How can one small protein satisfy a surface that mixes hydrophobic side chains with both acidic and basic ones? It has to cover the oily patches without burying a charge that has no partner. That is the problem facing a 92-residue minibinder against an RNA polymerase sigma-70 region 2 domain-containing protein from the PVC group.

Target sequence: MTDHAHHNPDDHALHVQQLFVRHQQTVLGYVLSIEPNFADAQDIVQEVFLAVSRKAQTWSAGTDFLAWVCTVARYETLRFQRTRGRRRARLDEDVIELLHGAEAVDAFEWKRRVDALRHCLGRLAPRSKELIWRRYHGTQMPEQIASAIGWTVNAVRVALTRARGALRDCMEIQLNAGGETP

Starting binder sequence: GDDDDEEEKRRLRRYRDSLKIYMENLAEDYERRRDNGELTESSKKIFFDLFSKGYVLYARILEGLGPDDVPEASLDFIDKHLLKVEFYIELQ

Co-folded model of the target and the binder:
């Protein structure tokens, strides 16, 4: 053991706090992956900081800091959820691990898909584009759309199905034709 | 064998359903914050990282289930998610 901070608890505690601040956004992302409410996740991260500060001596310098902090963050998040008495479906623990182990999204393929979608949205007939916009950007349910444009709900559902089909067909053509970005 | 394949598919269906609910809750929270003017560049980045990871994982779960086990609603969810992420990016 050659870590000087091991012999100086105040210096070690400060070091832990400084590392936490550096990694705060990563911890927030981890907490948010368990509790999908940003305001609550921010509150939980504050509790994680307090807990990490109290437990600073249980972490040995030179070991994986993020692994340790995420263990604390997991505990604090689950405690928060029990305290709030929430009954909402929570992400399965196995799925949390898969989500954080997921491959990095290929930025080129992501951009290809976004550009293809933008192109295909621009090619939709005006009514189809309006329906897609109301449904997905405006988050209107078909019943609300029907009321707004004076159609039956069934007519809206049929038109949305056609609009989604047109987008899917257009996207397939664009992505298969090698829709290149500039 | 066949029994192992059915147990794996039951597990993947559970994961699919859990992840779908999570992604819906995350999107709802994003929309609330967007509407309140509370998004920063930093918070947008965190949301979009989670959206893209969730999308990729959801697609891999569906691939594990195979085409005969993928309901139309799951394919519709993928299409809606792509549209939603694109609108969030382009309009913010």
């Amino acid at each position: 053991m050659t870590d000087h901070a091991h012999h100086n608890p105040d210096d070690h505690a400060l070091h832990v706090q400084q590392l936490f601040v550096r990694h705060q956004q990563t911890v927030l992302g981890y907490v948010l992956s368990i509790e999908p409410n940003f305001a609550d996740a921010q509150d939980i991260v504050q509790e994680v900081f307090l807990a990490v500060s109290r437990k600073a001596q249980t972490w040995s310098a030179g070991t994986d800091f993020l692994a340790w902090v995420c263990t604390v963050a997991r505990y604090e998040t689950l405690r928060f959820q029990r305290t709030r008495g929430r009954r909402r479906a929570r992400l399965d623990e196995d799925v949390i691990e898969l989500l954080h182990g997921a491959e990095a999204v290929d930025a080129f393929e992501w951009k290809r898909r976004v550009d293809a979608l933008r192109h295909c949205l621009g090619r939709l007939a005006p009514r189809s584009k309006e329906l897609i916009w109301r449904r997905y950007h405006g988050t209107q349910m078909p019943e609300q759309i029907a009321s707004a444009i004076g159609w039956t709900v069934n007519a809206v559902r049929v038109a949305l199905t056609r609009a989604r089909g047109a987008l899917r067909d257009c996207m397939e053509i664009q992505l298969n034709a090698g829709g290149e970005t500039p | 064998g066949d029994d192992d394949d059915e147990e794996e598919k039951r597990r993947l269906r559970r994961y699919r359903d859990s992840l779908k609910i999570y992604m819906e809750n995350l999107a709802e929270d994003y929309e609330r914050r967007r509407d309140n003017g509370e998004l920063t560049e930093s918070s947008k980045k965190i949301f979009f990282d989670l959206f893209s990871k969730g999308y990729v994982l959801y697609a891999r779960i569906l691939e594990g289930l195979g085409p005969d086990d993928v309901p139309e609603a799951s394919l519709d969810f993928i299409d809606k998610h792509l549209l939603k992420v694109e609108f969030y990016i382009e309009l913010q």

All structures and outcomes are computed, not measured, and reflect how a predictive model judges each variant's interface. Each mutant is built on and compared with the best design so far, called the template.

## Mutant 1: F87A

Q: What happens when F87A removes an aromatic ring from binder helix 3?

A: The mutant ranks about the same, and the template stays. F87 rests against target L121 and W133, whereas alanine only grazes target H137. A new contact between binder Y55 and target W110 may offset the loss.

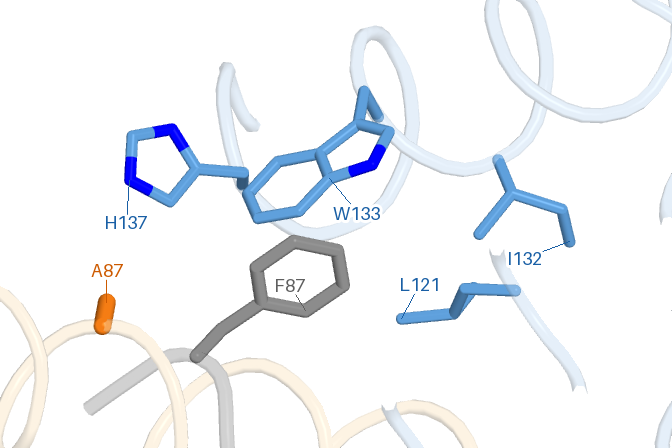
F87A beside target L121, I132, W133 and H137, with the old side chain gray, the new one orange and target residues blue. Each close-up shows one of several predicted models, with close polar atoms joined by dashes; the text follows the consensus of the predictions, so the two can differ.

## Mutant 2: L83I

Q: Does it matter if L83I moves the branch of a side chain in helix 3?

A: The modelled interaction is essentially unchanged, so leucine remains. Leucine touches target L117, Y136 and L167, while isoleucine keeps only Y136. The contacts do not explain why that loss is tolerated.

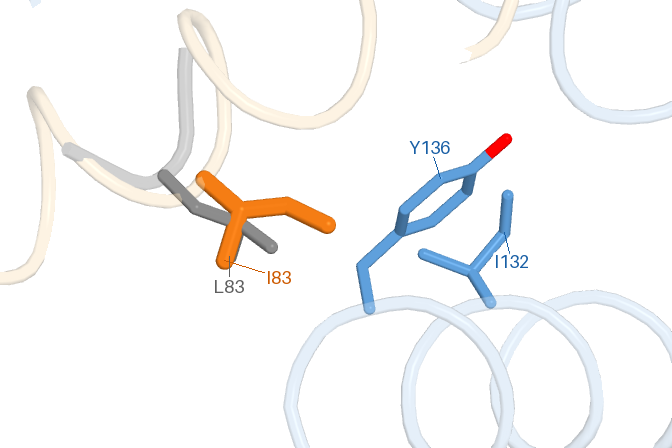
L83I near target I132 and Y136, with the old binder laid onto the new pose.

## Mutant 3: K80D

Q: What does the charge reversal K80D do in helix 3?

A: This mutant ranks far better and becomes the template. Lysine holds its positive charge close to target R135. Aspartate keeps the contact with target Y136, adds a hydrogen bond to it and forms a salt bridge with target R164. Trading repulsion for attraction in this basic patch probably accounts for the gain.

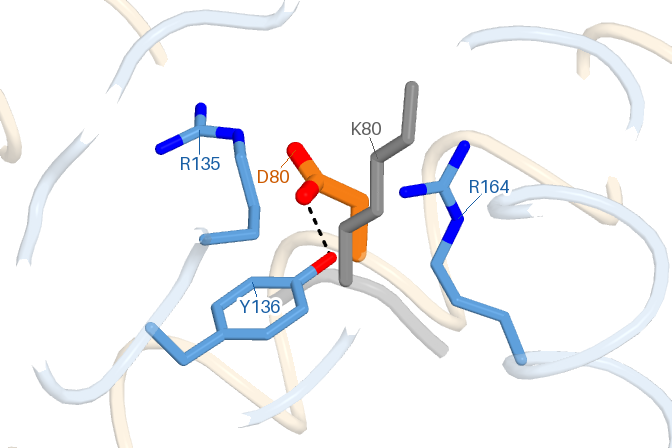
K80D with target R135, Y136 and R164.

## Mutant 4: Y22I

Q: How does Y22I, from aromatic to aliphatic, affect helix 1?

A: The modelled interaction gets stronger, and Y22I joins K80D in the template. Tyrosine hydrogen-bonds to the backbone of target L32 and touches target S33, P36, L91 and L99. Isoleucine retains only S33 and L91, but binder I21 now reaches target L91, and binder R33 hydrogen-bonds to target N37. The smaller side chain may let the helix settle more favorably.

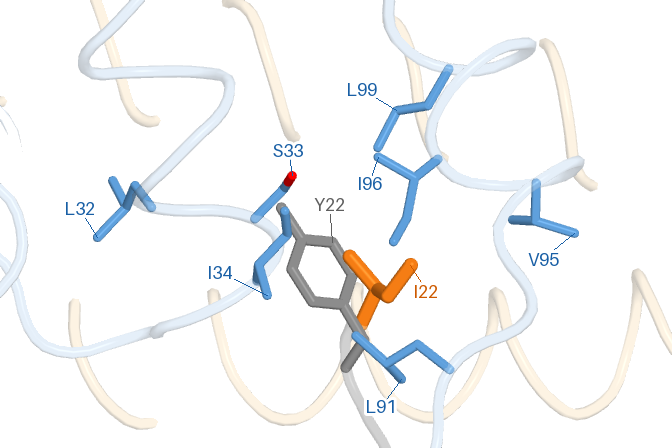
Y22I among target residues including L32, S33, L91 and L99.

## Mutant 5: L83W

Q: What follows when L83W puts tryptophan in helix 3?

A: The design ranks far worse, and the edit is dropped. In the current template, leucine sits among target L117, I132, Y136, R164 and L167. Tryptophan loses I132 and reaches target R168 and M171, while binder K53 and Y55 lose their packing against the target. Its bulk may disturb how helix 2 sits.

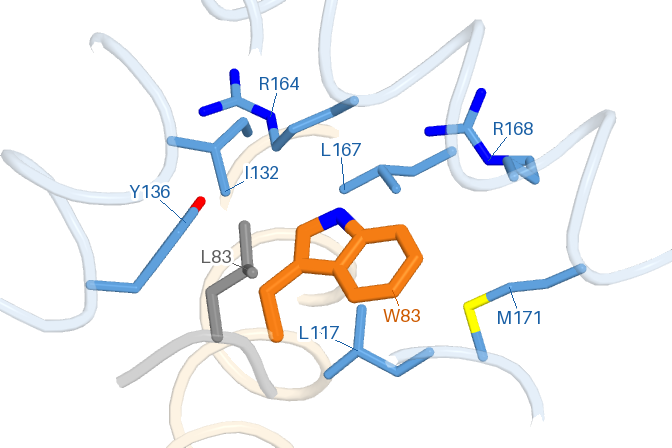
L83W amid target L117, I132, Y136, R164, L167, R168 and M171.

## Mutant 6: N25I

Q: How does N25I, a polar-to-hydrophobic edit in helix 1, fare?

A: It ranks worse, so asparagine stays. Both side chains touch target P36, but binder I21, I22 and R33 lose their respective contacts with target A89, S33 and N37. The branched isoleucine may nudge the helix out of place.

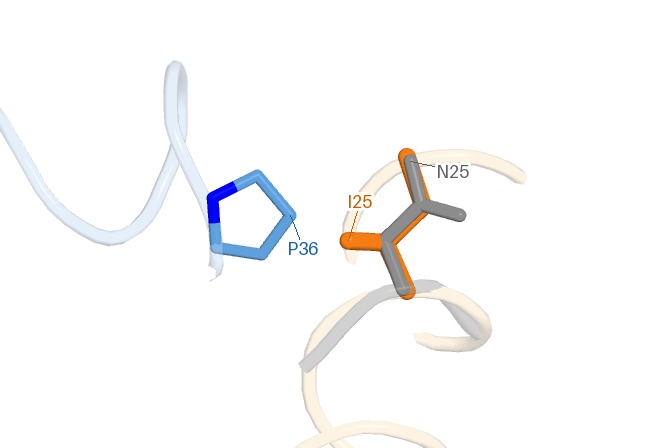
N25I next to target P36.

## Mutant 7: E86Y

Q: What comes of trading a charge for a ring with E86Y in helix 3?

A: The ranking holds steady, as does the template. Glutamate contacts target L117 and forms a salt bridge with target R118. Tyrosine gives up the bridge but lies across target V114, L117, R118 and L121, so broader packing may compensate, or the bridge may contribute little.

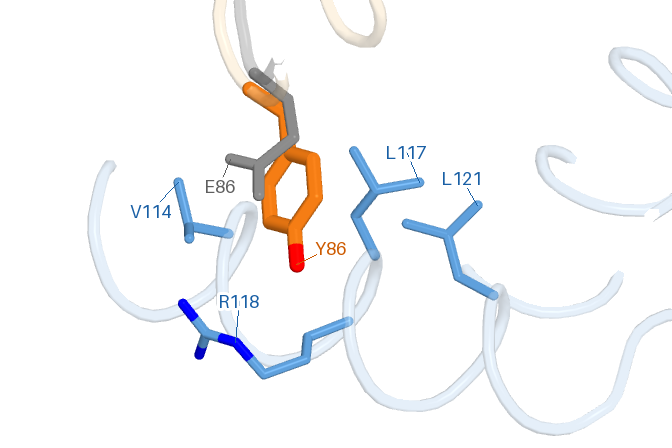
E86Y with target V114, L117, R118 and L121.

## Mutant 8: Y55T

Q: What is the effect of Y55T in helix 2?

A: The modelled interaction gets far weaker, and tyrosine is retained. Its ring lies against target W110 and R113, whereas threonine makes no consistent target contact. Binder S52 and K53 also lose their packing against target W110 and V105, suggesting that the ring anchors this stretch of helix.

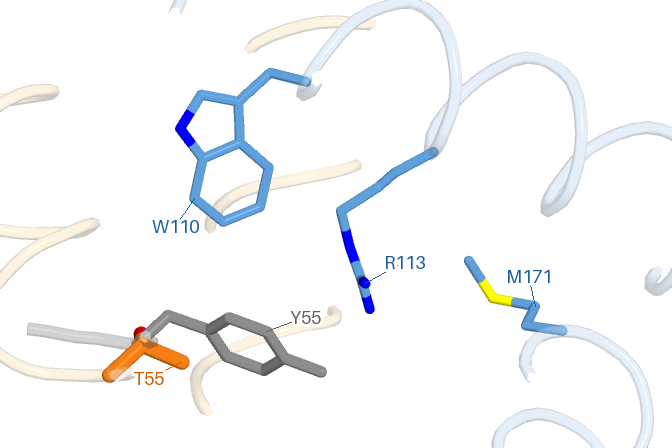
Y55T near target W110, R113 and M171.

## Mutant 9: L19I

Q: Does the isomer swap L19I in helix 1 make a difference?

A: It ranks about level with the template and is not adopted. Either side chain meets target V95, which probably preserves the hydrophobic fit despite some reshuffling of contacts elsewhere.

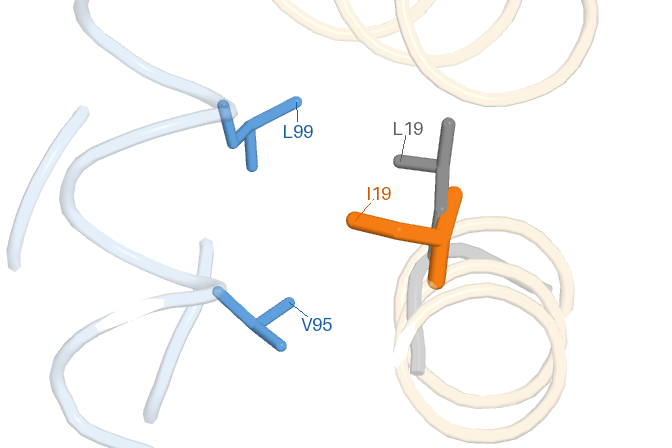
L19I beside target V95 and L99.

## Mutant 10: D29S

Q: What happens when D29S removes a negative charge from helix 1?

A: There is no clear change in rank, and aspartate stays. It touches target P36 and N37 and hydrogen-bonds to the backbone of target F38. Serine bonds to the P36 backbone instead, so one small polar group seems able to replace another along this loop.

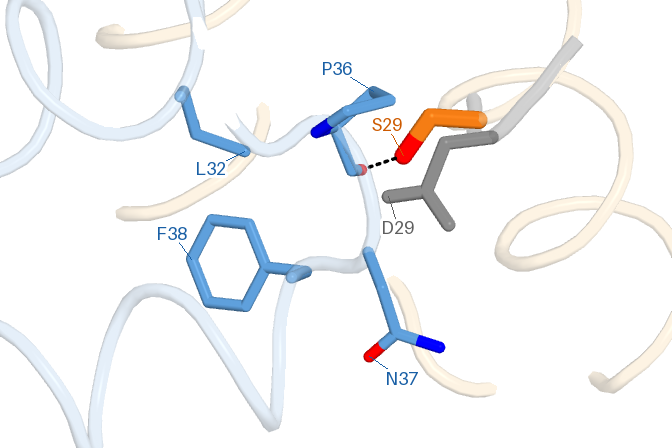
D29S with target L32, P36, N37 and F38.

## Mutant 11: D76E

Q: How does lengthening an acidic side chain with D76E affect helix 3?

A: The modelled interaction stays much the same, leaving the template unchanged. Both acids form a salt bridge with target R164. Glutamate adds a hydrogen bond to target T161, which apparently brings little benefit.

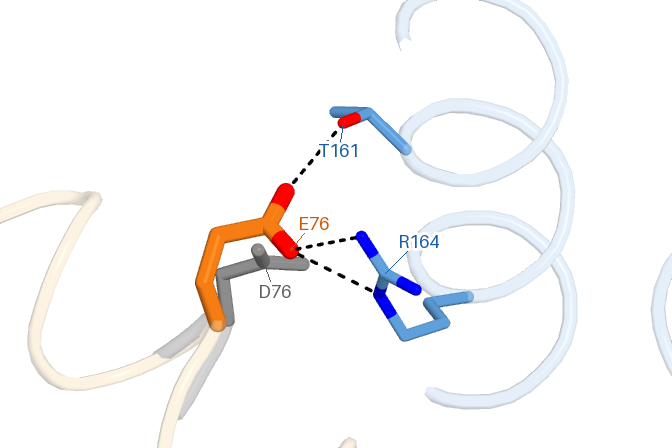
D76E beside target T161 and R164.

## Mutant 12: L91P

Q: What does L91P do at the end of binder helix 3?

A: The mutant ranks far worse and is set aside. Binder L91 rests against target H137, which proline only brushes. Proline also lacks the backbone NH used in helical hydrogen bonds, so lost packing and a distorted helix end may both contribute.

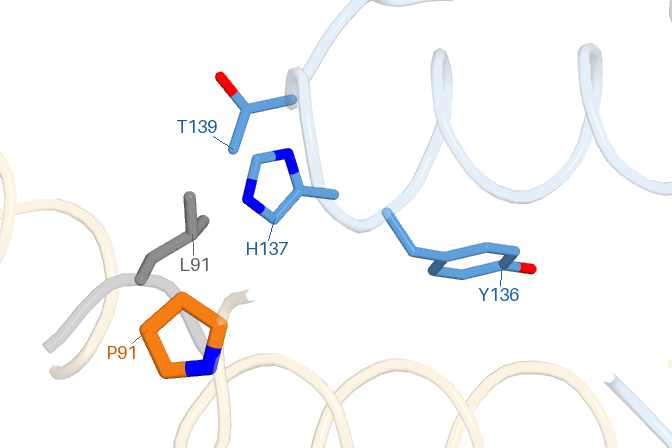
Binder L91P near target Y136, H137 and T139.

## Mutant 13: E86S

Q: How does the design respond to a small polar residue from E86S in helix 3?

A: Its rank hardly moves, and glutamate remains. Serine loses the salt bridge to target R118 and only skims target V114 and L117. Together with E86Y, this suggests that neither charge nor bulk is essential here.

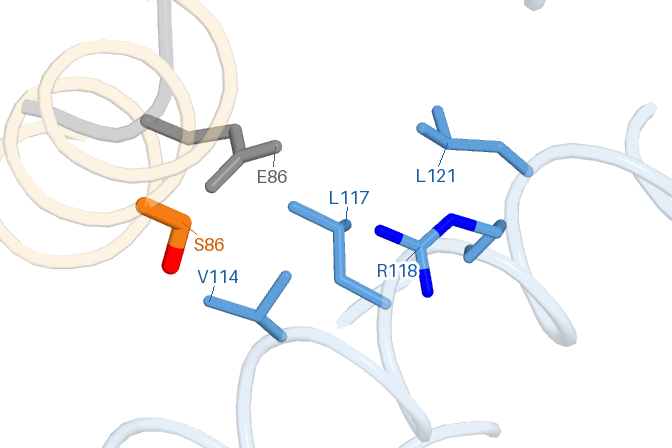
E86S with target V114, L117, R118 and L121.

## Mutant 14: V56Y

Q: What results when V56Y adds a ring to helix 2?

A: The modelled interaction is about as strong as before, so valine stays. Valine scarcely reaches target A104, V105 and W110, while tyrosine packs against the latter two. Binder V85 loses its own contact with W110, which may cancel the gain.

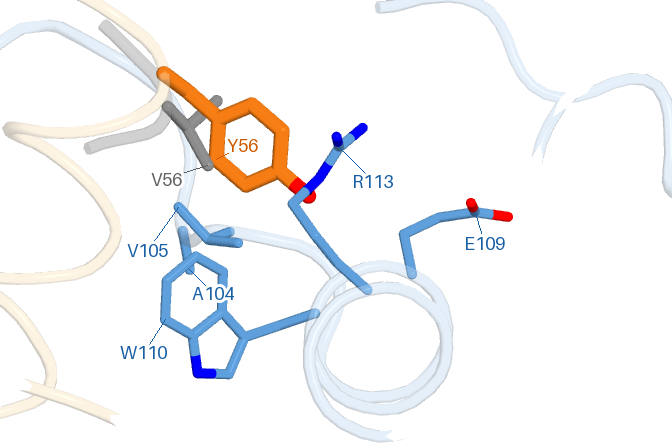
V56Y among target A104, V105, E109, W110 and R113.

## Mutant 15: Y15L

Q: How does Y15L in helix 1 compare with the template?

A: It ranks worse and is not kept. Leucine preserves the contacts with target D92, D94 and V95, but loses tyrosine's hydrogen bond to D94 and its packing against target L98. The hydroxyl, the longer reach or both probably matter.

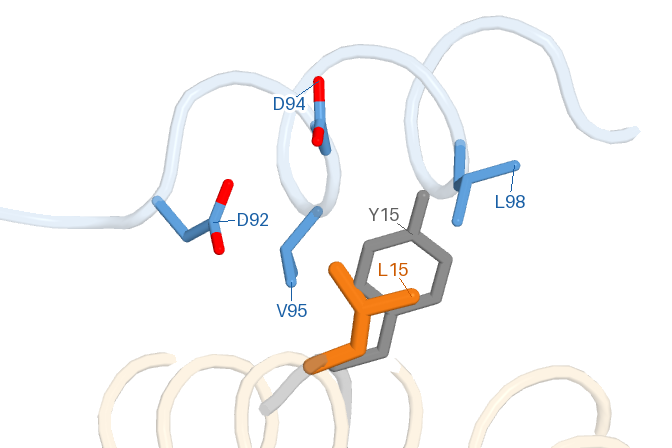
Y15L with target D92, D94, V95 and L98.

## What this target wants

The best design carries K80D and Y22I. It ranks far better than the start, and its interface is predicted with confidence.

Final binder sequence: GDDDDEEEKRRLRRYRDSLKIIMENLAEDYERRRDNGELTESSKKIFFDLFSKGYVLYARILEGLGPDDVPEASLDFIDDHLLKVEFYIELQ

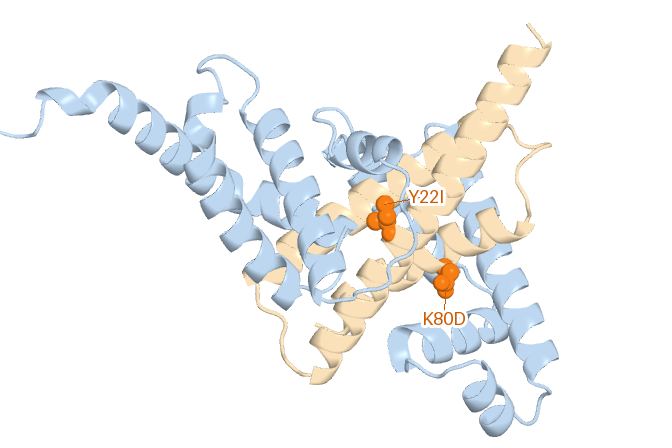
The final complex, with the target pale blue, the binder pale orange and side chains that differ from the start as orange spheres.

The predictions favor an acidic face on binder helix 3 opposite the target's basic patch of R135, R164 and R168. Aspartate is much preferred to lysine at binder position 80, and either acid serves at 76. They also favor tyrosine at binder 55 against target W110 and R113, and leucine at binder 91 against target H137. Along binder helix 1, they prefer tyrosine at 15, the compact isoleucine at 22 and asparagine at 25.

Binder positions 19, 29, 56, 86 and 87 tolerate the edits tried one at a time, and 83 accepts leucine or isoleucine in the starting design. Extra contacts alone do not ensure a stronger modelled interaction. The predictions argue against positive charge at binder 80, tryptophan's bulk at 83, proline at 91, isoleucine at 25, and the smaller residues tried in place of the rings at 15 and 55.